The target is a YraN family protein from an unclassified Helicobacter.

Target sequence: MNTRGQLAEDLACQYLQKHGCAIICHNFFSPYGEIDIIALKDEVLHFIEVKSRAKDEPLYAVTPSKLQKIQQTIGFYFQKNPSDDLAFCIDVLTLKGELPNCQFEWIQNIIF

Starting nanobody sequence, numbered consecutively rather than by an antibody scheme: EVQLVESGGGLVQAGGSLRLSCVASGITVSDSLLAWYRQPPGNERDWVATIFRENINYADSVKGRFTVSRDNAKNTLYLQMNSLEPEDTATYYCWDIRRKIWGQGTLVTVSS

The predicted pose of the binder on its target:
């Protein structure tokens, strides 16, 4: 039940590491939802939603309902992990095409 | 002045166990964002686990087999590795993520 999604998240972690991120957590759960990857780059915490589609294009838009769950989960993260001196942002990392030979698009800071 | 020194690597048969140590100086392990990474021969470094205070997060490939712990009195981070597989063969590093300081590494070789 996990091979394509698990492969996509593994590839996402590798991509992020190559682009200067330290992985903090994979699949962080809260009562409100889940964050796929939490990573640190240049003193900024990136809360990353991973999107993978075998042949498709569009869906890197995070629905308002999903975004609310992500924001609540971030609050839960900081309650457990006080890091008052770190800025944070919410990102989408998309993997387009066949895995593992996909195209990555890292859309950083999707909320202003 | 900050140093991380790994030890405990060696040759072990598949199914065996090893415990790695990372002795820190110049930082306090209980207040530091620390990670274990590994570099298989001929490959890039892969994330293994991250620890900050009470929170420990593992890569899927090692969950259930590897355990991170620390001894604050000895300022030492540990990686207990059980049920070792040949794919776990790598040089293992501890890393102070925010200070960007790596240890020198300790080699683990798992034979079939």
């Amino acid at each position: 039940m996990n091979t394509r999604g698990q492969l996509a998240e593994d590839l996402a972690c590798q991509y992020l590491q190559k682009h200067g991120c330290a992985i903090i957590c994979h699949n962080f759960f809260s009562p409100y939802g889940e964050i796929d990857i939490i990573a640190l780059k240049d003193e900024v915490l990136h809360f990353i939603e991973v999107k993978s589609r075998a042949k498709d294009e569009p869906l890197y838009a995070v629905t308002p309902s999903k975004l609310q769950k992500i924001q609540q989960t971030i609050g839960f993260y900081f309650q457990k992990n006080p890091s008052d001196d770190l800025a944070f942002c919410i990102d989408v990392l998309t993997l387009k095409g066949e895995l593992p030979n996909c195209q990555f698009e890292w859309i950083q800071n999707i909320i202003f | 002045e900050v140093q991380l020194v790994e030890s405990g690597g060696g040759l072990v048969q598949a199914g065996g166990s090893l415990r790695l140590s990372c002795v820190a100086s110049g930082i306090t392990v209980s207040d530091s964002l620390l990670a274990w990474y590994r570099q298989p021969p001929g490959n890039e470094r892969d994330w293994v686990a991250t620890i900050f205070r009470e929170n420990i997060n593992y890569a899927d490939s090692v969950k259930g087999r590897f355990t991170v712990s620390r001894d604050n009195a000895k300022n030492t981070l540990y990686l207990q590795m059980n049920s070792l597989e040949p794919e776990d063969t790598a040089t293992y590093y501890c890393w102070d993520i925010r200070r960007k300081i790596w240890g020198q590494g300790t080699l683990v070789t798992v034979s079939s």

Every structure and every gain or loss of binding described here is computed, not measured.

The first mutant, F52W in the nanobody's CDR2, is predicted to bind more tightly than the starting design. F52 only grazes target N81 and P82, whereas W52 packs against target L86, and neighboring binder R53 gains a hydrogen bond to the backbone of P82. The larger ring probably reaches nonpolar surface that phenylalanine misses. F52W enters the parent sequence, the best design so far, from which each new mutant is made and against which it is judged.

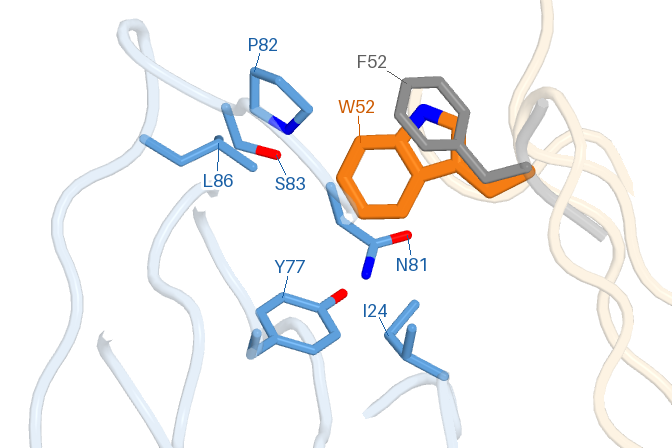
F52W is shown with the old side chain in gray, the new one in orange, and target residues including N81, P82 and L86 in blue. Here and below, any dashes link polar atoms that lie close in one sampled model; the text follows the consensus of the predictions, so the two can differ.

L33Y, in CDR1, gives a poorer predicted binder. Like leucine, the tyrosine rests on target I24, and it adds packing with target L86 and a hydrogen bond to S83. Binder K100 also gains a salt bridge to target D42. However, binder W52 leaves L86 and replaces R53 as hydrogen-bond partner of the target's P82 backbone. The two rings may compete for space in this setting, and L33 stays.

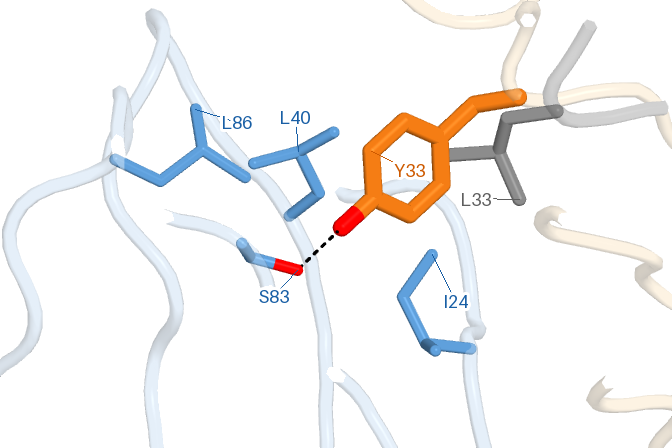
L33Y is shown with target I24, L40, S83 and L86.

With R98L, in CDR3, predicted binding is much weaker. R98 forms salt bridges with target E43 and D85 while lying against L40. The mutant cannot be placed reliably on the target, so its contacts are unknown. Leucine offers hydrocarbon but no charge, which suggests that packing alone cannot satisfy this acidic site. The parent keeps R98.

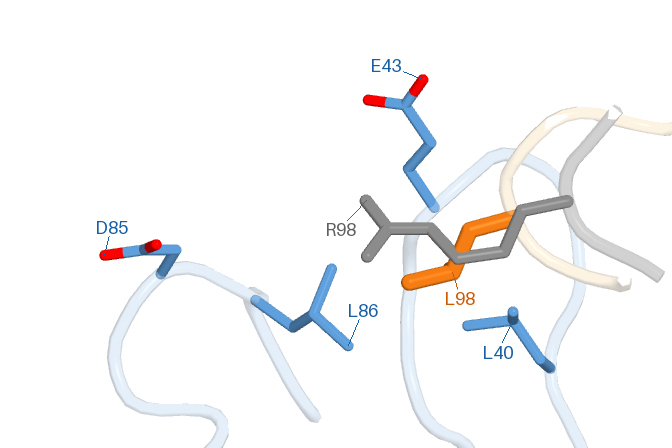
R98L appears beside target L40, E43, D85 and L86.

The CDR2 change T50I is predicted to destabilize the complex greatly. T50 hydrogen-bonds to the backbone of target I23 and packs against I24, while the mutant has no dependable binding geometry. Isoleucine keeps the branched shape but puts an ethyl group in place of the hydroxyl, which may crowd the site and leave a backbone group without a partner. T50 is retained.

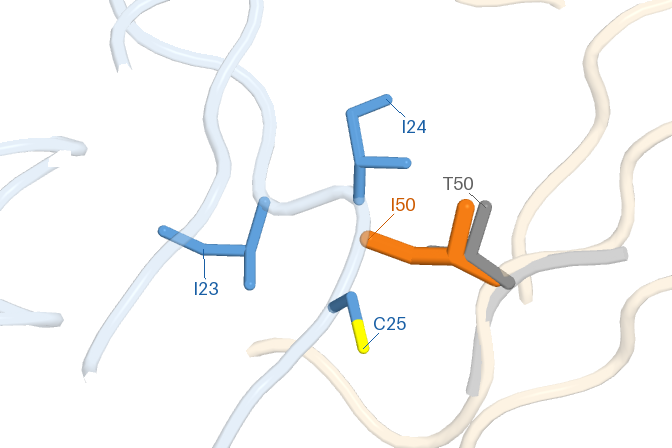
T50I is laid onto the parent's pose, near target I23, I24 and C25.

The N55L mutant, also in CDR2, is expected to be a weaker binder. N55 both touches and hydrogen-bonds to target N81, whereas leucine settles against Y77 and K80 on a target helix. This nonpolar contact apparently does not repay the loss of the polar one, and the change is dropped.

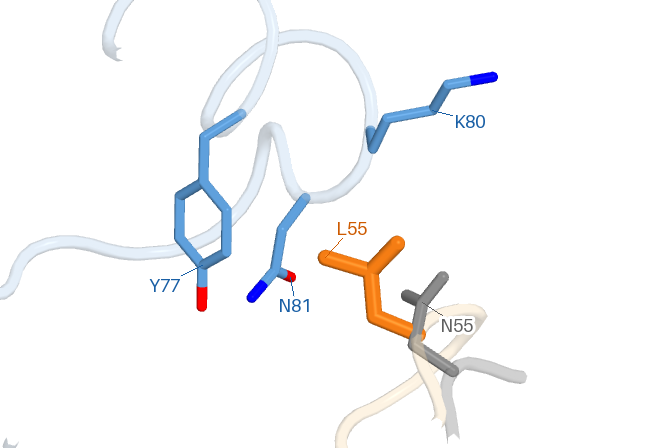
N55L is drawn with target Y77, K80 and N81.

Combining L33Y with N55T yields a far poorer predicted binder. In the parent, L33 meets target I24 and N55 bonds to target N81, but no trustworthy model shows what their replacements do. L33Y is already unfavorable alone in this background, and the further decline could come from threonine itself or from the pairing. The parent sequence stands.

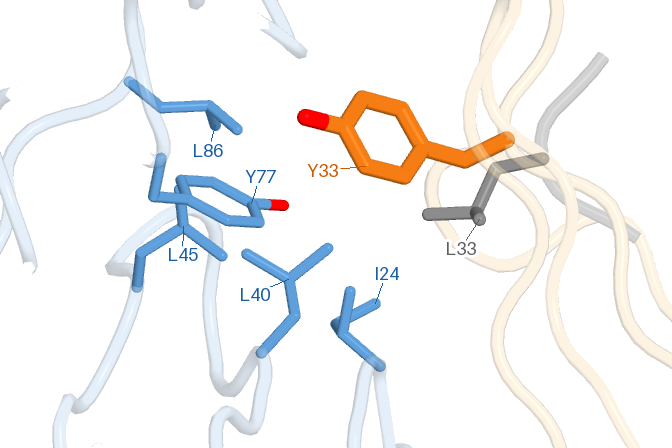
The L33Y change of the double mutant is shown among target I24, L40, L45, Y77 and L86.

T50S is predicted to bind much more weakly. Serine preserves both the hydrogen bond to the backbone of target I23 and the packing with I24, and the only contact lost is between binder R98 and target L40. The contacts do not explain so large an effect. One possibility, consistent with T50I, is that the site needs both the hydroxyl and the methyl group that helps orient it. Threonine remains.

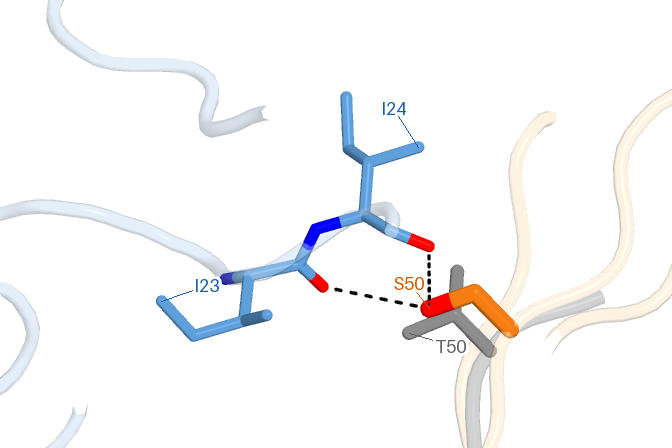
T50S is shown next to target I23 and I24.

Predicted binding is also far weaker for R98S, which finds no convincing position on the target. Serine is uncharged and short, so it can reproduce neither arginine's salt bridges to target E43 and D85 nor, most likely, its contact with L40. A small polar group seems no more able than leucine to replace R98, which is kept.

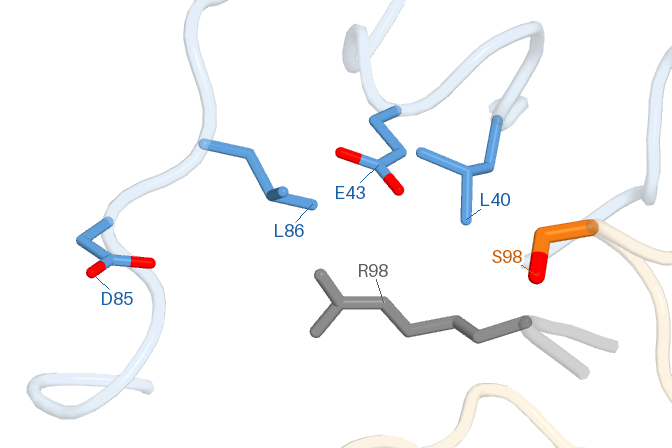
R98S is drawn with target L40, E43, D85 and L86.

W52I makes a much poorer predicted binder. The parent's tryptophan lies against target L86, while the mutant's placement is too uncertain to assign contacts. Isoleucine is strongly hydrophobic, so the position probably also requires reach or a broad, flat face. W52 stays in the parent.

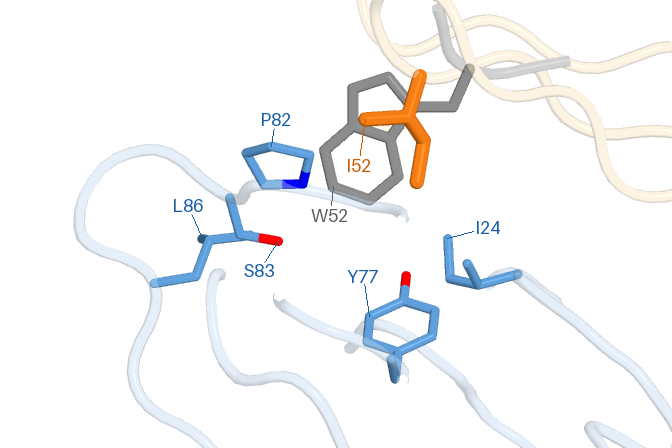
W52I appears among target I24, Y77, P82, S83 and L86.

Together, the CDR2 changes N55S and N57P are predicted to destabilize the complex severely. N55 bonds to target N81 and N57 rests on target C25, and no reliable complex emerges without them. Serine may be too short to reach N81, and proline may distort the backbone, but the two effects cannot be separated. Both changes are discarded.

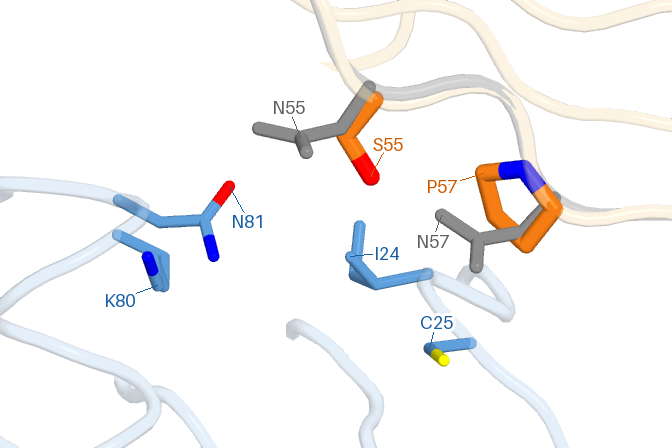
N55S and N57P are overlaid on the parent's pose, with target I24, C25, K80 and N81.

The mutant carrying T50Q and R98N is expected to be a far weaker binder, and its binding mode is unresolved. Glutamine is probably too long for threonine's place against target I23 and I24, and asparagine has no charge to offer target E43 and D85. Either change could be responsible, given the earlier results at these positions, and neither is kept.

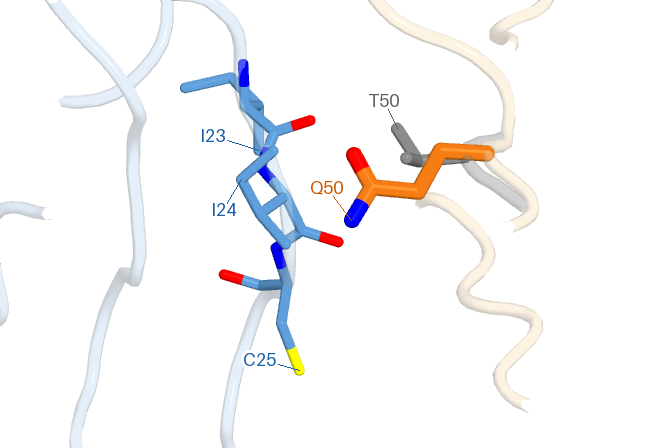
The T50Q change is superimposed on the parent's pose, beside target I23, I24 and C25.

With L33G and R98K together, predicted binding is again much weaker. G33 loses leucine's contact with target I24, and K98, although positive, holds none of arginine's partners steadily. Binder W52 picks up target L40 and D84, while binder W47 and R53 lose their hydrogen bonds to target Q17 and P82, respectively. Charge alone may be insufficient at position 98, but the glycine could equally be what unsettles the interface. The parent is unchanged.

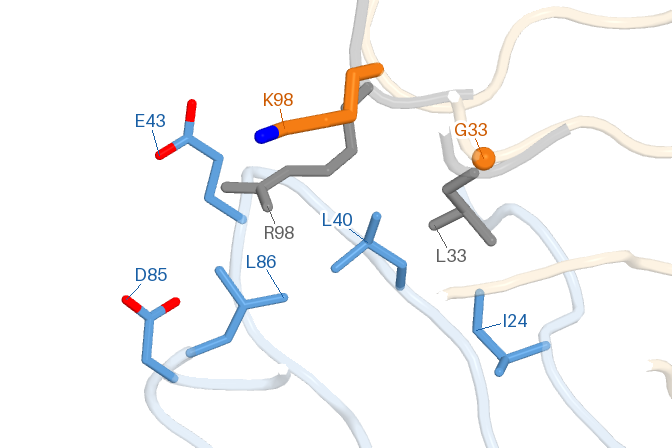
R98K and L33G are shown with target I24, L40, E43, D85 and L86.

The pair N55T and N57G produces a better predicted binder. T55 keeps a hydrogen bond to target N81, bonds to it through the backbone as well, and packs against target F28 and Y77. G57 only brushes target I24 and C25, where asparagine packed against C25. Nearby, binder R53 now lies against target N81 and P82, and the backbone of binder E54 bonds to N81. Removing the side chain at 57 may let CDR2 settle closer, although this comparison cannot divide the credit. Both changes join F52W in the parent sequence.

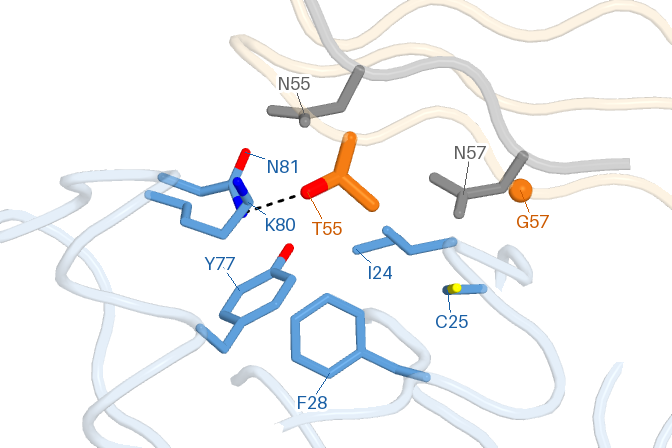
N55T and N57G are drawn among target I24, C25, F28, Y77, K80 and N81.

W52R is predicted to bind more weakly than this new parent. Here W52 packs against target I24, L45, S83 and L86, a largely nonpolar patch. Arginine trades this for a hydrogen bond to the backbone of target P82. Binder R53 loses its own bond to P82, and the backbones of binder E54 and T55 lose theirs to target N81. Tryptophan thus appears to support the surrounding loop as well as cover the patch, and it is retained.

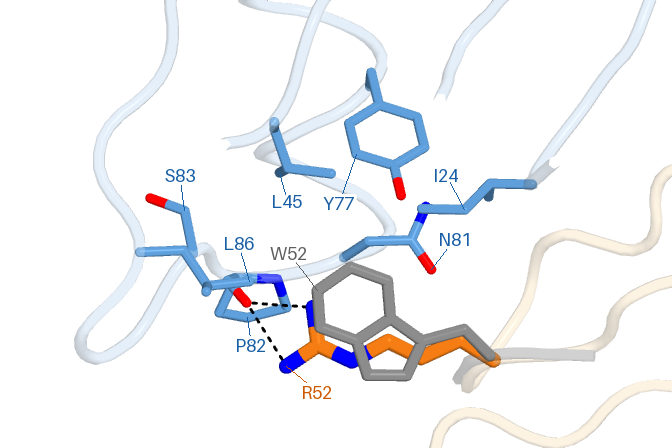
W52R is shown with target residues including I24, L45, P82 and L86.

W95L, in CDR3, leaves predicted binding about the same. W95 touches target A22, whereas leucine makes no lasting contact, and binder R98 slips away from target L40. These contacts seem to contribute little, which also makes the loss of L40 an unlikely explanation for T50S. With nothing gained, the parent keeps W95.

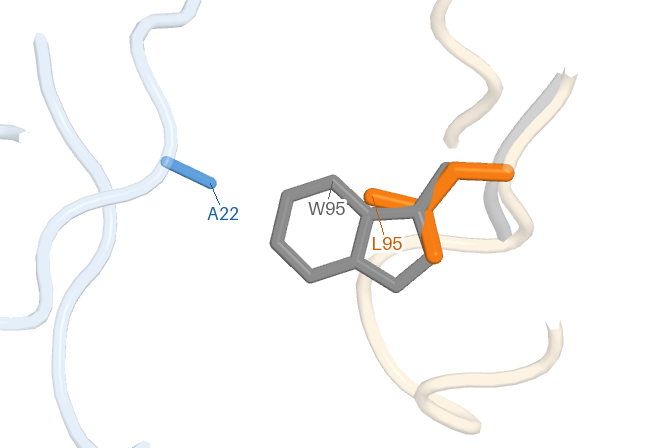
W95L appears beside target A22.

L33Y, made now in the parent containing T55 and G57, is predicted to stabilize the complex. Tyrosine keeps leucine's contact with target I24 and extends to L86, while binder W52 gains packing against target N81. This time Y33 makes no hydrogen bond to target S83, and no contacts are lost elsewhere. The remodeled CDR2 plausibly leaves room for both rings, and the change is carried forward. This mutant differs from the much poorer predicted binder with L33Y and N55T only by N57G, so glycine matters greatly, at least alongside Y33 and T55.

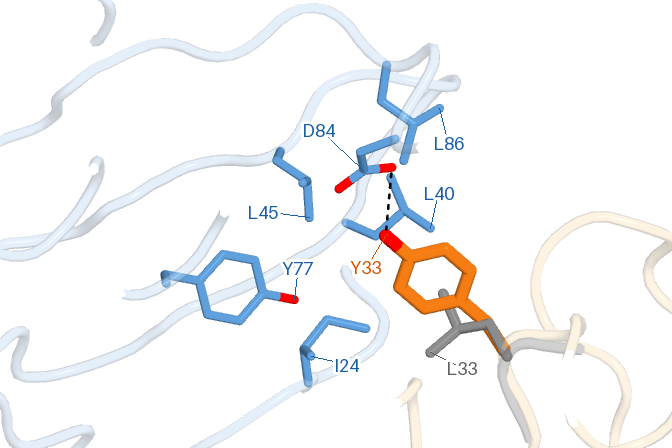
L33Y is drawn with target I24, L40, L45, Y77, D84 and L86.

G57L is expected to be a much weaker binder. Glycine sits just within reach of target I24 and C25, and the leucine mutant cannot be positioned with confidence. Sparse contact need not mean a cavity waiting to be filled: a side chain here may collide with the target strand or disfavor a backbone shape that glycine permits. G57 stays.

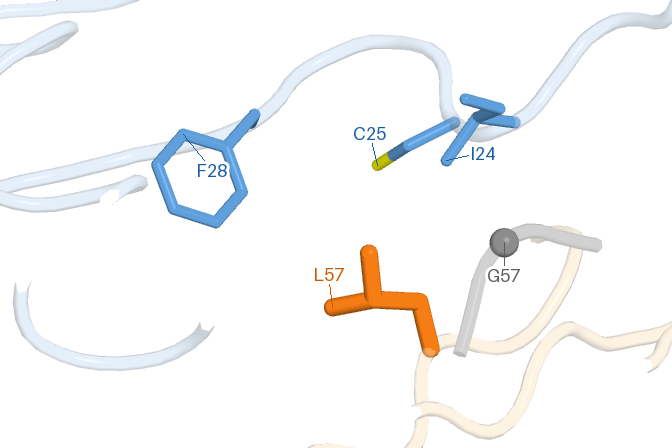
G57L is shown near target I24, C25 and F28.

The best design overall carries L33Y, F52W, N55T and N57G. It is predicted to bind far more tightly than the starting nanobody, and its interface is modeled with confidence.

Final sequence: EVQLVESGGGLVQAGGSLRLSCVASGITVSDSYLAWYRQPPGNERDWVATIWRETIGYADSVKGRFTVSRDNAKNTLYLQMNSLEPEDTATYYCWDIRRKIWGQGTLVTVSS

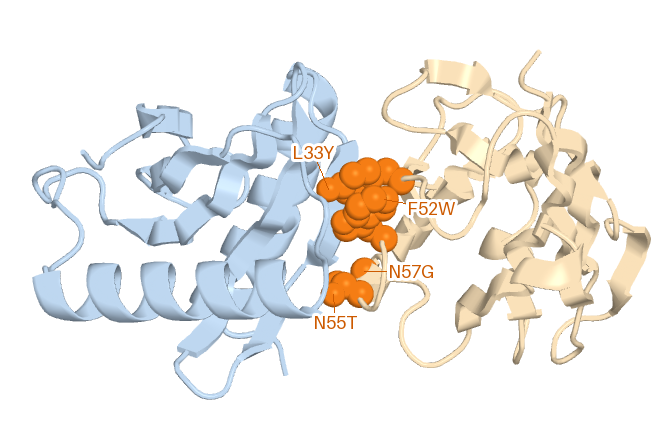
The whole final complex is shown with the target in pale blue, the binder in pale orange, and the side chains changed by L33Y, F52W, N55T and N57G as orange spheres.

The predictions favor a binder that engages the target's strand from A22 to C25, its loop around N81 and P82, and its acidic E43 and D85. Against the strand, they favor threonine at binder position 50, which joins framework W47 in hydrogen-bonding to the backbone of target I23. For the acidic pair they favor arginine at 98, which supplies salt bridges and also packs against target L40 and L86.

Near the target loop, the preferred residues are a large aromatic at 52, best tryptophan, and a small hydrogen-bonding threonine at 55, paired with glycine at 57. In this arrangement the CDR2 backbone itself bonds to target N81. Tyrosine at 33 spans target I24 and L86, but is favored only once CDR2 has that form, so a change rejected in one background can deserve another test in the next.

The predictions argue against replacing T50, even with serine, and against removing the charge at 98. They also disfavor isoleucine or arginine at 52, trading the hydrogen bond at 55 for nonpolar contact, and adding bulk at 57. W95, by contrast, can give way to leucine at little predicted cost.